The starting design was a nanobody of 113 residues, modelled against a bacterial winged helix-turn-helix transcriptional regulator of the MarR family. All structures and outcomes here were computed, and none was confirmed by experiment.

Target sequence: MDADGTALPVLMRGAGLAYAAAVRQALAEVGYDDLPRDGAFVLSVIAPPGVPLGTVIERLGISKQAAGALVDKLADRNYLRRVADPWDRRQHRVRLTARGADAAAVIRGAVEQIDAKLVARVGEEYLAHTLATLTTLIADA

Starting nanobody: QVQLVESGGGLVQPGRSLRLSCAASGYIISYGISAWYRQAPGKQRELVASILSATIIAYADSVKGRFTISRDNGKNTVYLQMNSLKPEDTAVYYCNVGVLIYWGQGTQVTVSS

Predicted starting complex, target first:
Amino acid sequence: MDADGTALPVLMRGAGLAYAAAVRQALAEVGYDDLPRDGAFVLSVIAPPGVPLGTVIERLGISKQAAGALVDKLADRNYLRRVADPWDRRQHRVRLTARGADAAAVIRGAVEQIDAKLVARVGEEYLAHTLATLTTLIADA
Amino acid sequence: QVQLVESGGGLVQPGRSLRLSCAASGYIISYGISAWYRQAPGKQRELVASILSATIIAYADSVKGRFTISRDNGKNTVYLQMNSLKPEDTAVYYCNVGVLIYWGQGTQVTVSS
């Protein structure tokens, strides 16, 4: 690729790395420094009373086996647990533990802090339009 | 289990107003983006409005100044106030929360003379 590069995909990768770095720093400051790669993302997508494992797989875009291994690592480290799905007996849900919920709150705080800094620099309208654009791209895929 | 219950659609004359509601259970809407999408016959689904917070809100150009998205976090409900409705607003409207994870069944809005 030429030095000028394609703007939007390159910017999205760089923006993702910036958010990931801030999240990692915030987690480390409170002692949550043992999350595996993509662990913070998994904790961010889980909501009470838990989500189907298929939801985790879909959002990560990885194999069922790889997602299962990641969930097992997070379970071993007491961030989440598998529970039976009351609506589909052949599926399991993943649910945050108290430690996982605390880590998820730290992640949300770190993201909110970056969002607030962006708003201070570029305004609410720019951030709102950025979210709408990315949401539209994802919805059409 | 996440459930989204949409209401407020219907048949109205041009220039009138409707208010759509989307009551969520099993998901805390303040954790992320809430949105309304619509799909007219023969067209692609389009984003109508999205809300991350009271001050971070986006609208499609075609609805700016006429539609208002809001959330009541205490009732865990997302609203779409639709004023000055036009025939072009005729569509099925879908509530979405959880950054495209959870969708409602849709509510029909028909604007016709």

Residues are numbered sequentially along each chain, without an antibody numbering scheme. The nanobody's CDR2, together with Ile33 and nearby framework residues, lay along the target's C-terminal helical stretch from Glu124 to Ala139. CDR3 bridged the end of that stretch and the target's Thr55 and Arg59, while CDR1 reached the target's Ala47 and Arg108. Each variant was made from the best design so far, called the parent, and every change was in the binder.

Against the parent, Ser50→Tyr was predicted to be worse. The serine, in CDR2, had only grazed the target's Ala132, and the variant could not be placed reliably. There may have been too little room beside the helix for an aromatic ring.

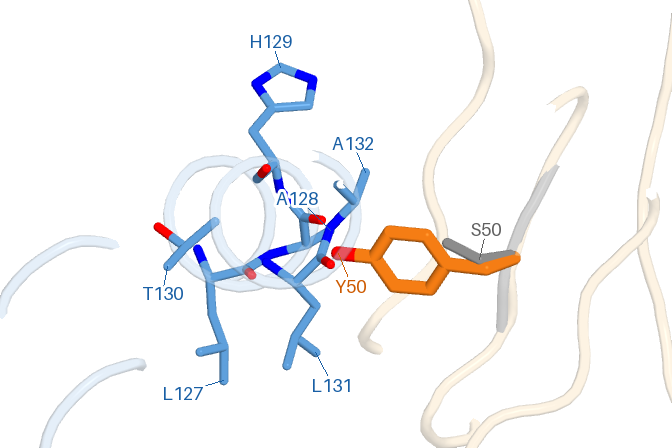
Ser50→Tyr overlaid on the parent's pose near target residues Leu127 to Ala132, with the old side chain gray, the new one orange and the target blue. Each close-up shows one of several predicted models, with close polar atoms joined by dashes; the text follows the consensus of the predictions, so the two can differ.

By the model's reckoning, the variant with Thr55→Arg, Ile56→Val and Ile57→Met was a weaker binder than the parent. In CDR2, Thr55 had rested on the target's Glu124, Ile56 on its Glu124, Leu127 and Ala128, and Ile57 had brushed its Ala128. Arginine could in principle pair with the glutamate, but no dependable pose emerged.

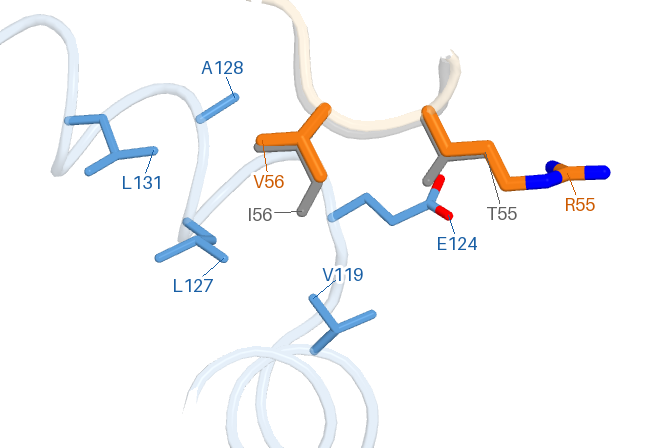
Thr55→Arg and Ile56→Val with the target's Glu124, Leu127, Ala128 and Leu131.

Together, Tyr31→Gln, Thr55→Lys and Val99→Glu seemed to leave predicted affinity lower. Tyr31 had lain against the target's Arg108, and the backbone of Val99 had hydrogen-bonded to its Arg59. The new charges at 55 and 99 were nominally complementary to the target's Glu124 and Arg59, yet the placement was uncertain.

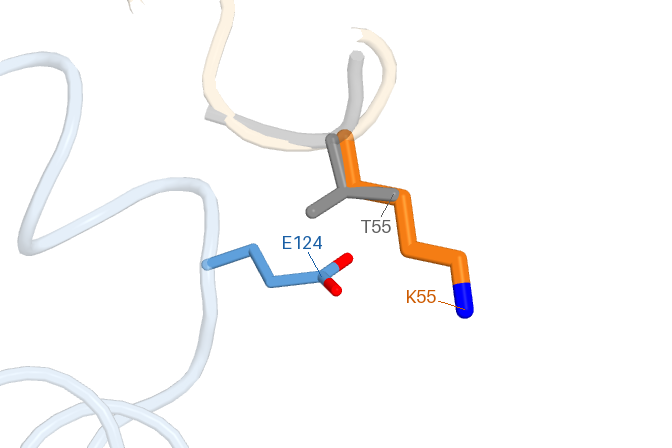
Thr55→Lys beside the target's Glu124.

With Tyr27→Arg, Thr55→Asp and Leu100→Tyr, the modelled interaction suffered. Tyr27 had contacted the target's Ala47, and Leu100 its Thr135, Ile138 and Ala139. Disturbed nonpolar packing, or an aspartate repelled by the target's Glu124, could each explain the failure to settle on a pose.

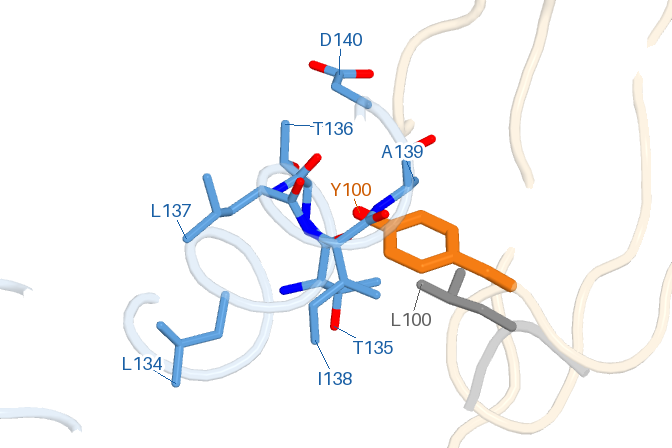
Leu100→Tyr overlaid on the parent's pose near target residues Leu134 to Asp140.

According to the structural model, Ser30→Asp, Gly32→Arg and Ile101→Lys jointly decreased binding. The two CDR1 positions had made no lasting contact, whereas Ile101 in CDR3 had leaned on the target's Thr55 and Arg59. Lysine near that arginine may have been unfavorable, but no trustworthy geometry was available to show it.

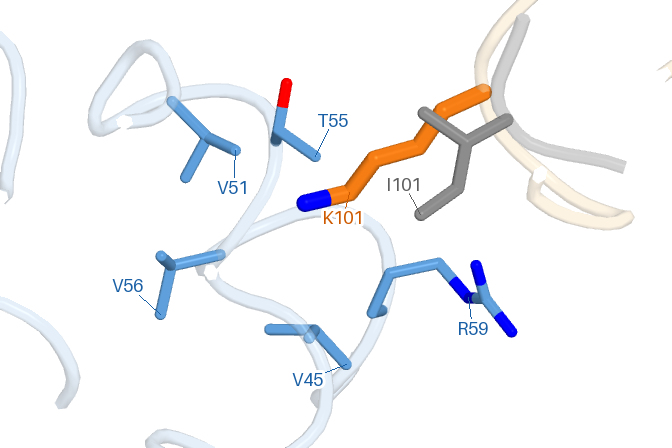
Ile101→Lys overlaid on the parent's pose near the target's Val51, Thr55 and Arg59.

Gly32→Arg, Ile56→Leu and Ile101→Val were together predicted to be worse than the parent. The latter two were conservative changes, facing the target's Leu127 and Arg59 respectively. The old contacts did not explain why this variant lacked a convincing pose.

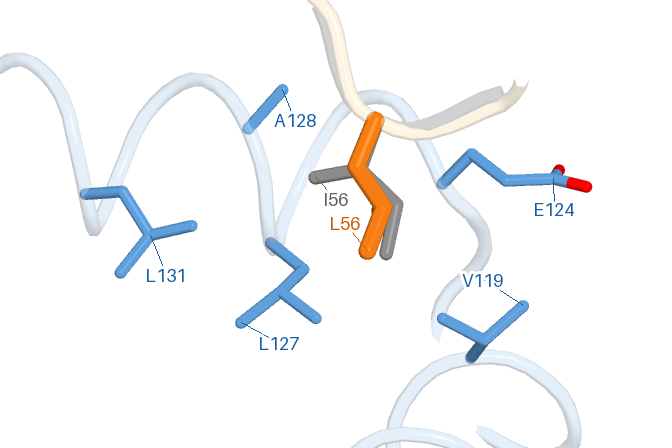
Ile56→Leu overlaid on the parent's pose near the target's Glu124, Leu127 and Leu131.

The model judged the variant with Leu52→Ile, Thr55→Val and Gly98→Glu a weaker binder, and left its position unresolved. Leu52 had met the target's Leu131, Thr55 its Glu124, and Gly98 had just reached its Arg59. Altered branching, a lost hydroxyl and a less flexible CDR3 were all possible causes.

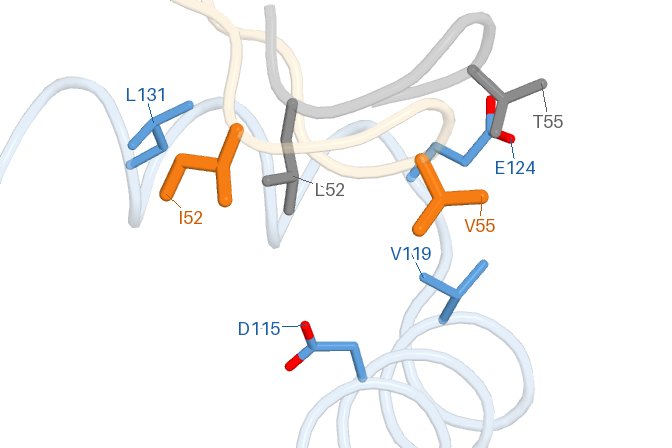
Leu52→Ile and Thr55→Val with the target's Val119, Glu124 and Leu131.

Gly26→Ser appeared to lower the computed affinity. This CDR1 glycine had skimmed the target's loop at Pro48 and Pro49, and the variant had no well-defined placement. Proline rings offer a hydroxyl little to bond with, so serine may have cost flexibility for no return.

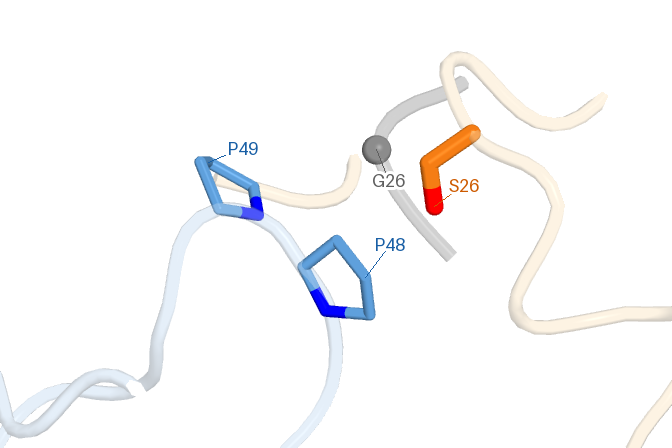
Gly26→Ser overlaid on the parent's pose beside the target's Pro48 and Pro49.

The predicted interaction also suffered under Val99→His. Histidine could in principle have kept the backbone hydrogen bond to the target's Arg59, but the complex became uncertain. Its larger, more polar side chain may have unsettled CDR3.

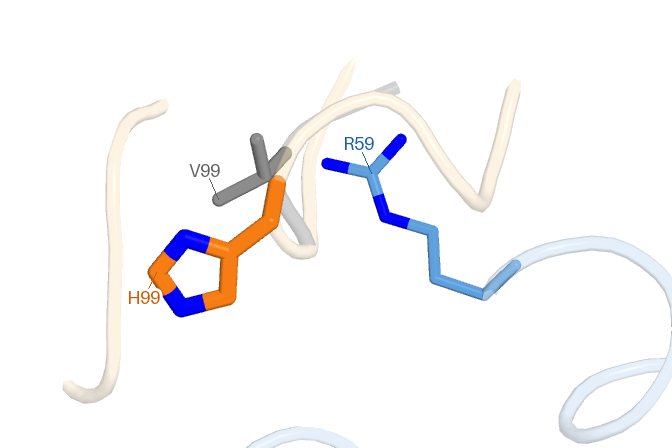
Val99→His beside the target's Arg59.

In the model, Tyr27→Arg, Leu52→Val and Ile101→Tyr decreased binding. They altered the side chains resting on the target's Ala47, Leu131 and Arg59, respectively. With no credible pose, the effects of added charge, shorter reach and greater bulk could not be separated.

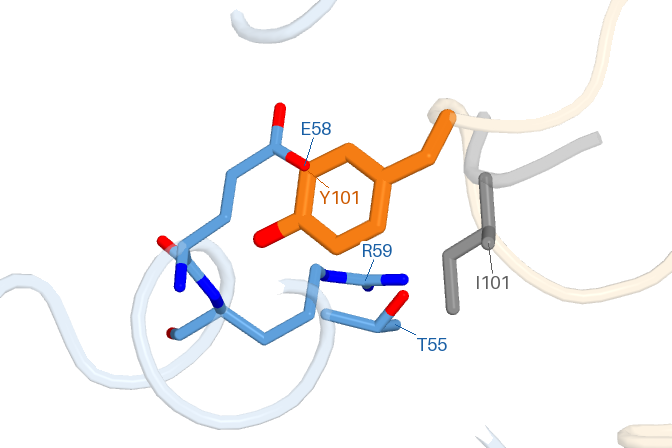
Ile101→Tyr overlaid on the parent's pose near the target's Thr55, Glu58 and Arg59.

Compared with the parent, Gly26→Lys was predicted to be worse. A flexible, charged side chain presumably found little to hold at the target's Pro48 and Pro49, and the binder's placement was again doubtful.

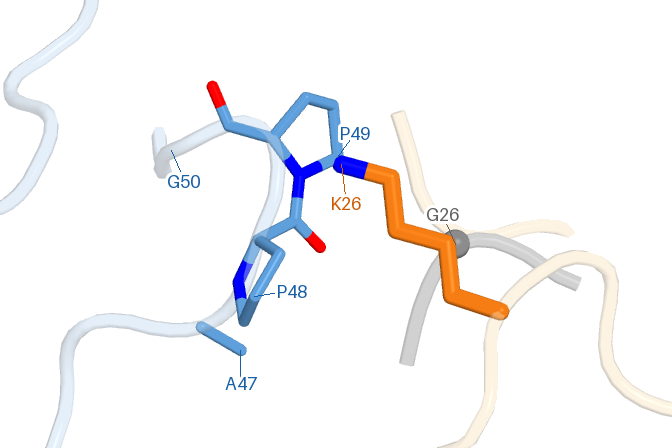
Gly26→Lys overlaid on the parent's pose near target residues Ala47 to Gly50.

By the model's reckoning, the Tyr31→Gln variant was a weaker binder. This change alone was enough to lose a reliable pose, suggesting that the ring against the target's Arg108 mattered. An aromatic face can stack on a guanidinium group in a way that glutamine reproduces poorly.

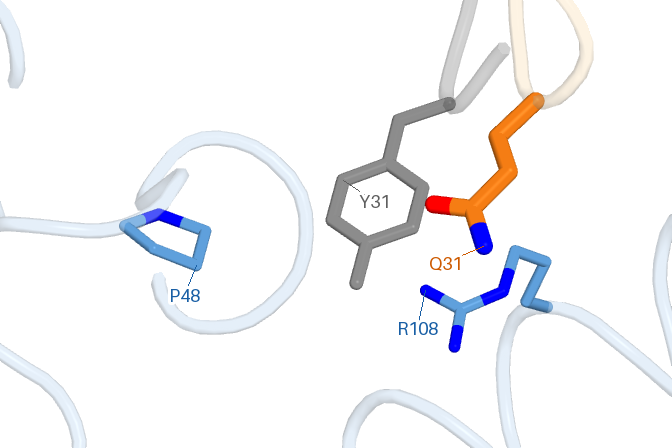
Tyr31→Gln with the target's Pro48 and Arg108.

Gly26→Tyr seemed to leave predicted affinity higher, and this variant became the parent. Where glycine had skimmed the target's prolines, tyrosine packed against its Arg93, perhaps supplying a broad surface that serine and lysine lacked. The pose also shifted. Binder Tyr37 moved from the target's Ala139 to pack and hydrogen-bond with its Thr136, and binder Trp103 took up Ala139. Binder Gln1 and Leu100 lost the target's Trp87 and Ile138, respectively.

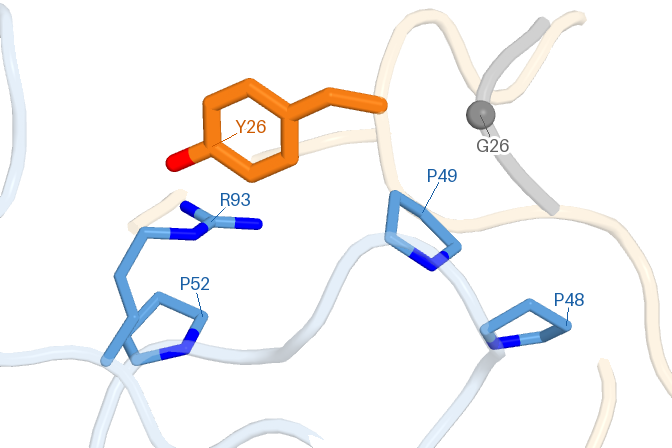
Gly26→Tyr with the target's Pro48, Pro49, Pro52 and Arg93.

With Gly32→Arg, Ile56→Leu and Ile101→Pro, the modelled interaction benefited, and all three were carried forward. Arg32 made a hydrogen bond to the backbone of the target's Ser44, where glycine had offered nothing. Leu56 kept the target's Glu124 and Leu127 and exchanged Ala128 for Leu131, a plausible hydrophobic match. Position 101 moved from the target's Ile138, its partner in the shifted pose, to Glu58, while binder Thr55 lost a hydrogen bond to the target's Glu124. No single change could be credited.

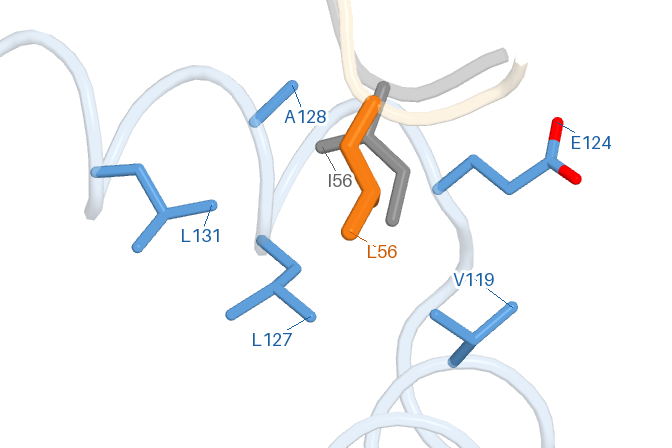
Ile56→Leu with the target's Glu124, Leu127, Ala128 and Leu131.

According to the structural model, Leu56→Val, Ala58→Pro and Val99→Thr greatly decreased binding, leaving no dependable pose. Valine shortened the side chain facing the target's Leu127 and Leu131, proline replaced an alanine lying against its Ala128 and His129, and threonine added polarity near its Arg59.

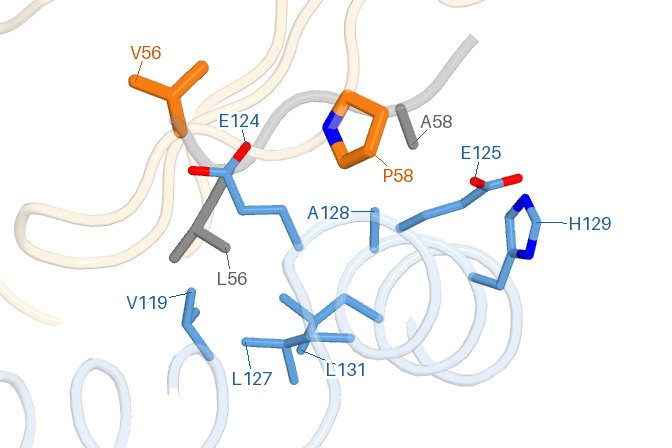
Leu56→Val and Ala58→Pro with the target's Leu127, Ala128, His129 and Leu131.

Ala58→Pro alone was predicted to be far worse than the parent, so it could have accounted for the preceding loss. Proline removes a backbone NH and restricts the chain, which may have distorted the segment lying against the target's Ala128 and His129. The variant could not be positioned with any certainty.

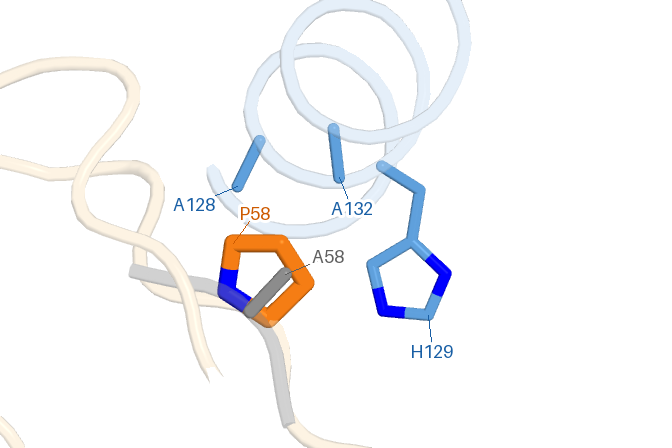
Ala58→Pro overlaid on the parent's pose near the target's Ala128, His129 and Ala132.

The model judged the variant with Tyr26→Gly, Ile28→Thr and Pro101→Val a stronger binder, and it became the parent. Tyr26, by then resting on the target's Pro49 and Trp87, gave way to glancing contacts. Ile28 had only brushed the target's Ala47, but Thr28 packed on its Pro48 and hydrogen-bonded to that residue's backbone through both main chain and side chain. Val101 left the target's Glu58 for its Arg59, Ile138 and Ala139. Binder Val99 gained the target's Phe41, and Leu100 its Val45 and Val51, although Arg32 lost its hydrogen bond to the target's Ser44.

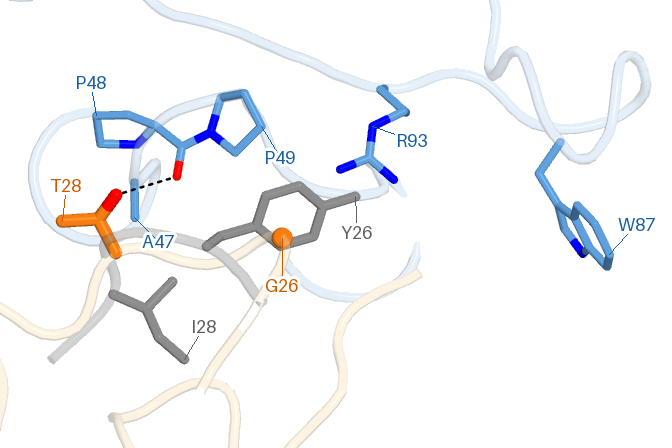
Tyr26→Gly and Ile28→Thr with the target's Ala47, Pro48, Pro49, Trp87 and Arg93.

Val101→Pro appeared to leave predicted affinity far lower. Valine had sat among the target's Arg59, Ile138 and Ala139, and without it no secure pose was found. Since proline had been accommodated in an earlier parent, its cost probably depended on how the binder now sat.

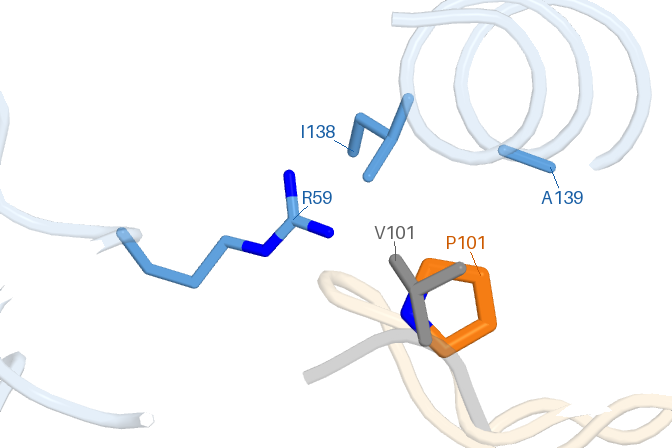
Val101→Pro overlaid on the parent's pose near the target's Arg59, Ile138 and Ala139.

The best design therefore carried Ile28→Thr, Gly32→Arg, Ile56→Leu and Ile101→Val. It was predicted to bind far better than the start, with a confidently modelled interface. It differed only by Thr28 from the sixth variant, which had fallen below the start, so threonine appeared decisive in that background.

Final sequence: QVQLVESGGGLVQPGRSLRLSCAASGYTISYRISAWYRQAPGKQRELVASILSATLIAYADSVKGRFTISRDNGKNTVYLQMNSLKPEDTAVYYCNVGVLVYWGQGTQVTVSS

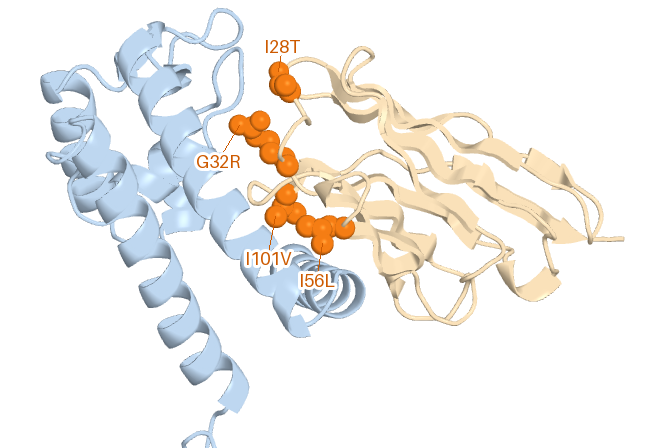
The whole final complex, with the target pale blue, the binder pale orange and side chains differing from the start as orange spheres.

For this target, the predictions favored a largely nonpolar interface with a few well-placed polar anchors. In CDR1, they favored threonine at 28 to bond with the backbone of the target's Pro48, and an aromatic ring at 31 against its Arg108. The target's helical face around Leu127 and Leu131 suited aliphatic residues at binder positions 33, 52 and 56, with a small alanine at 58. In CDR3, Val99, Leu100 and Val101 supplied aliphatic packing around the target's Phe41, Val45, Arg59 and Ile138. From the framework, Tyr37 hydrogen-bonded to the target's Thr136 and Lys64 formed a salt bridge with its Glu125.

The predictions disfavored proline at 58 and, in the final arrangement, at 101, along with tyrosine at 50, histidine at 99, glutamine at 31 and serine or lysine at 26. Charges introduced opposite the target's Glu124 or Arg59 never featured in an improved variant, although they were tested only alongside other changes.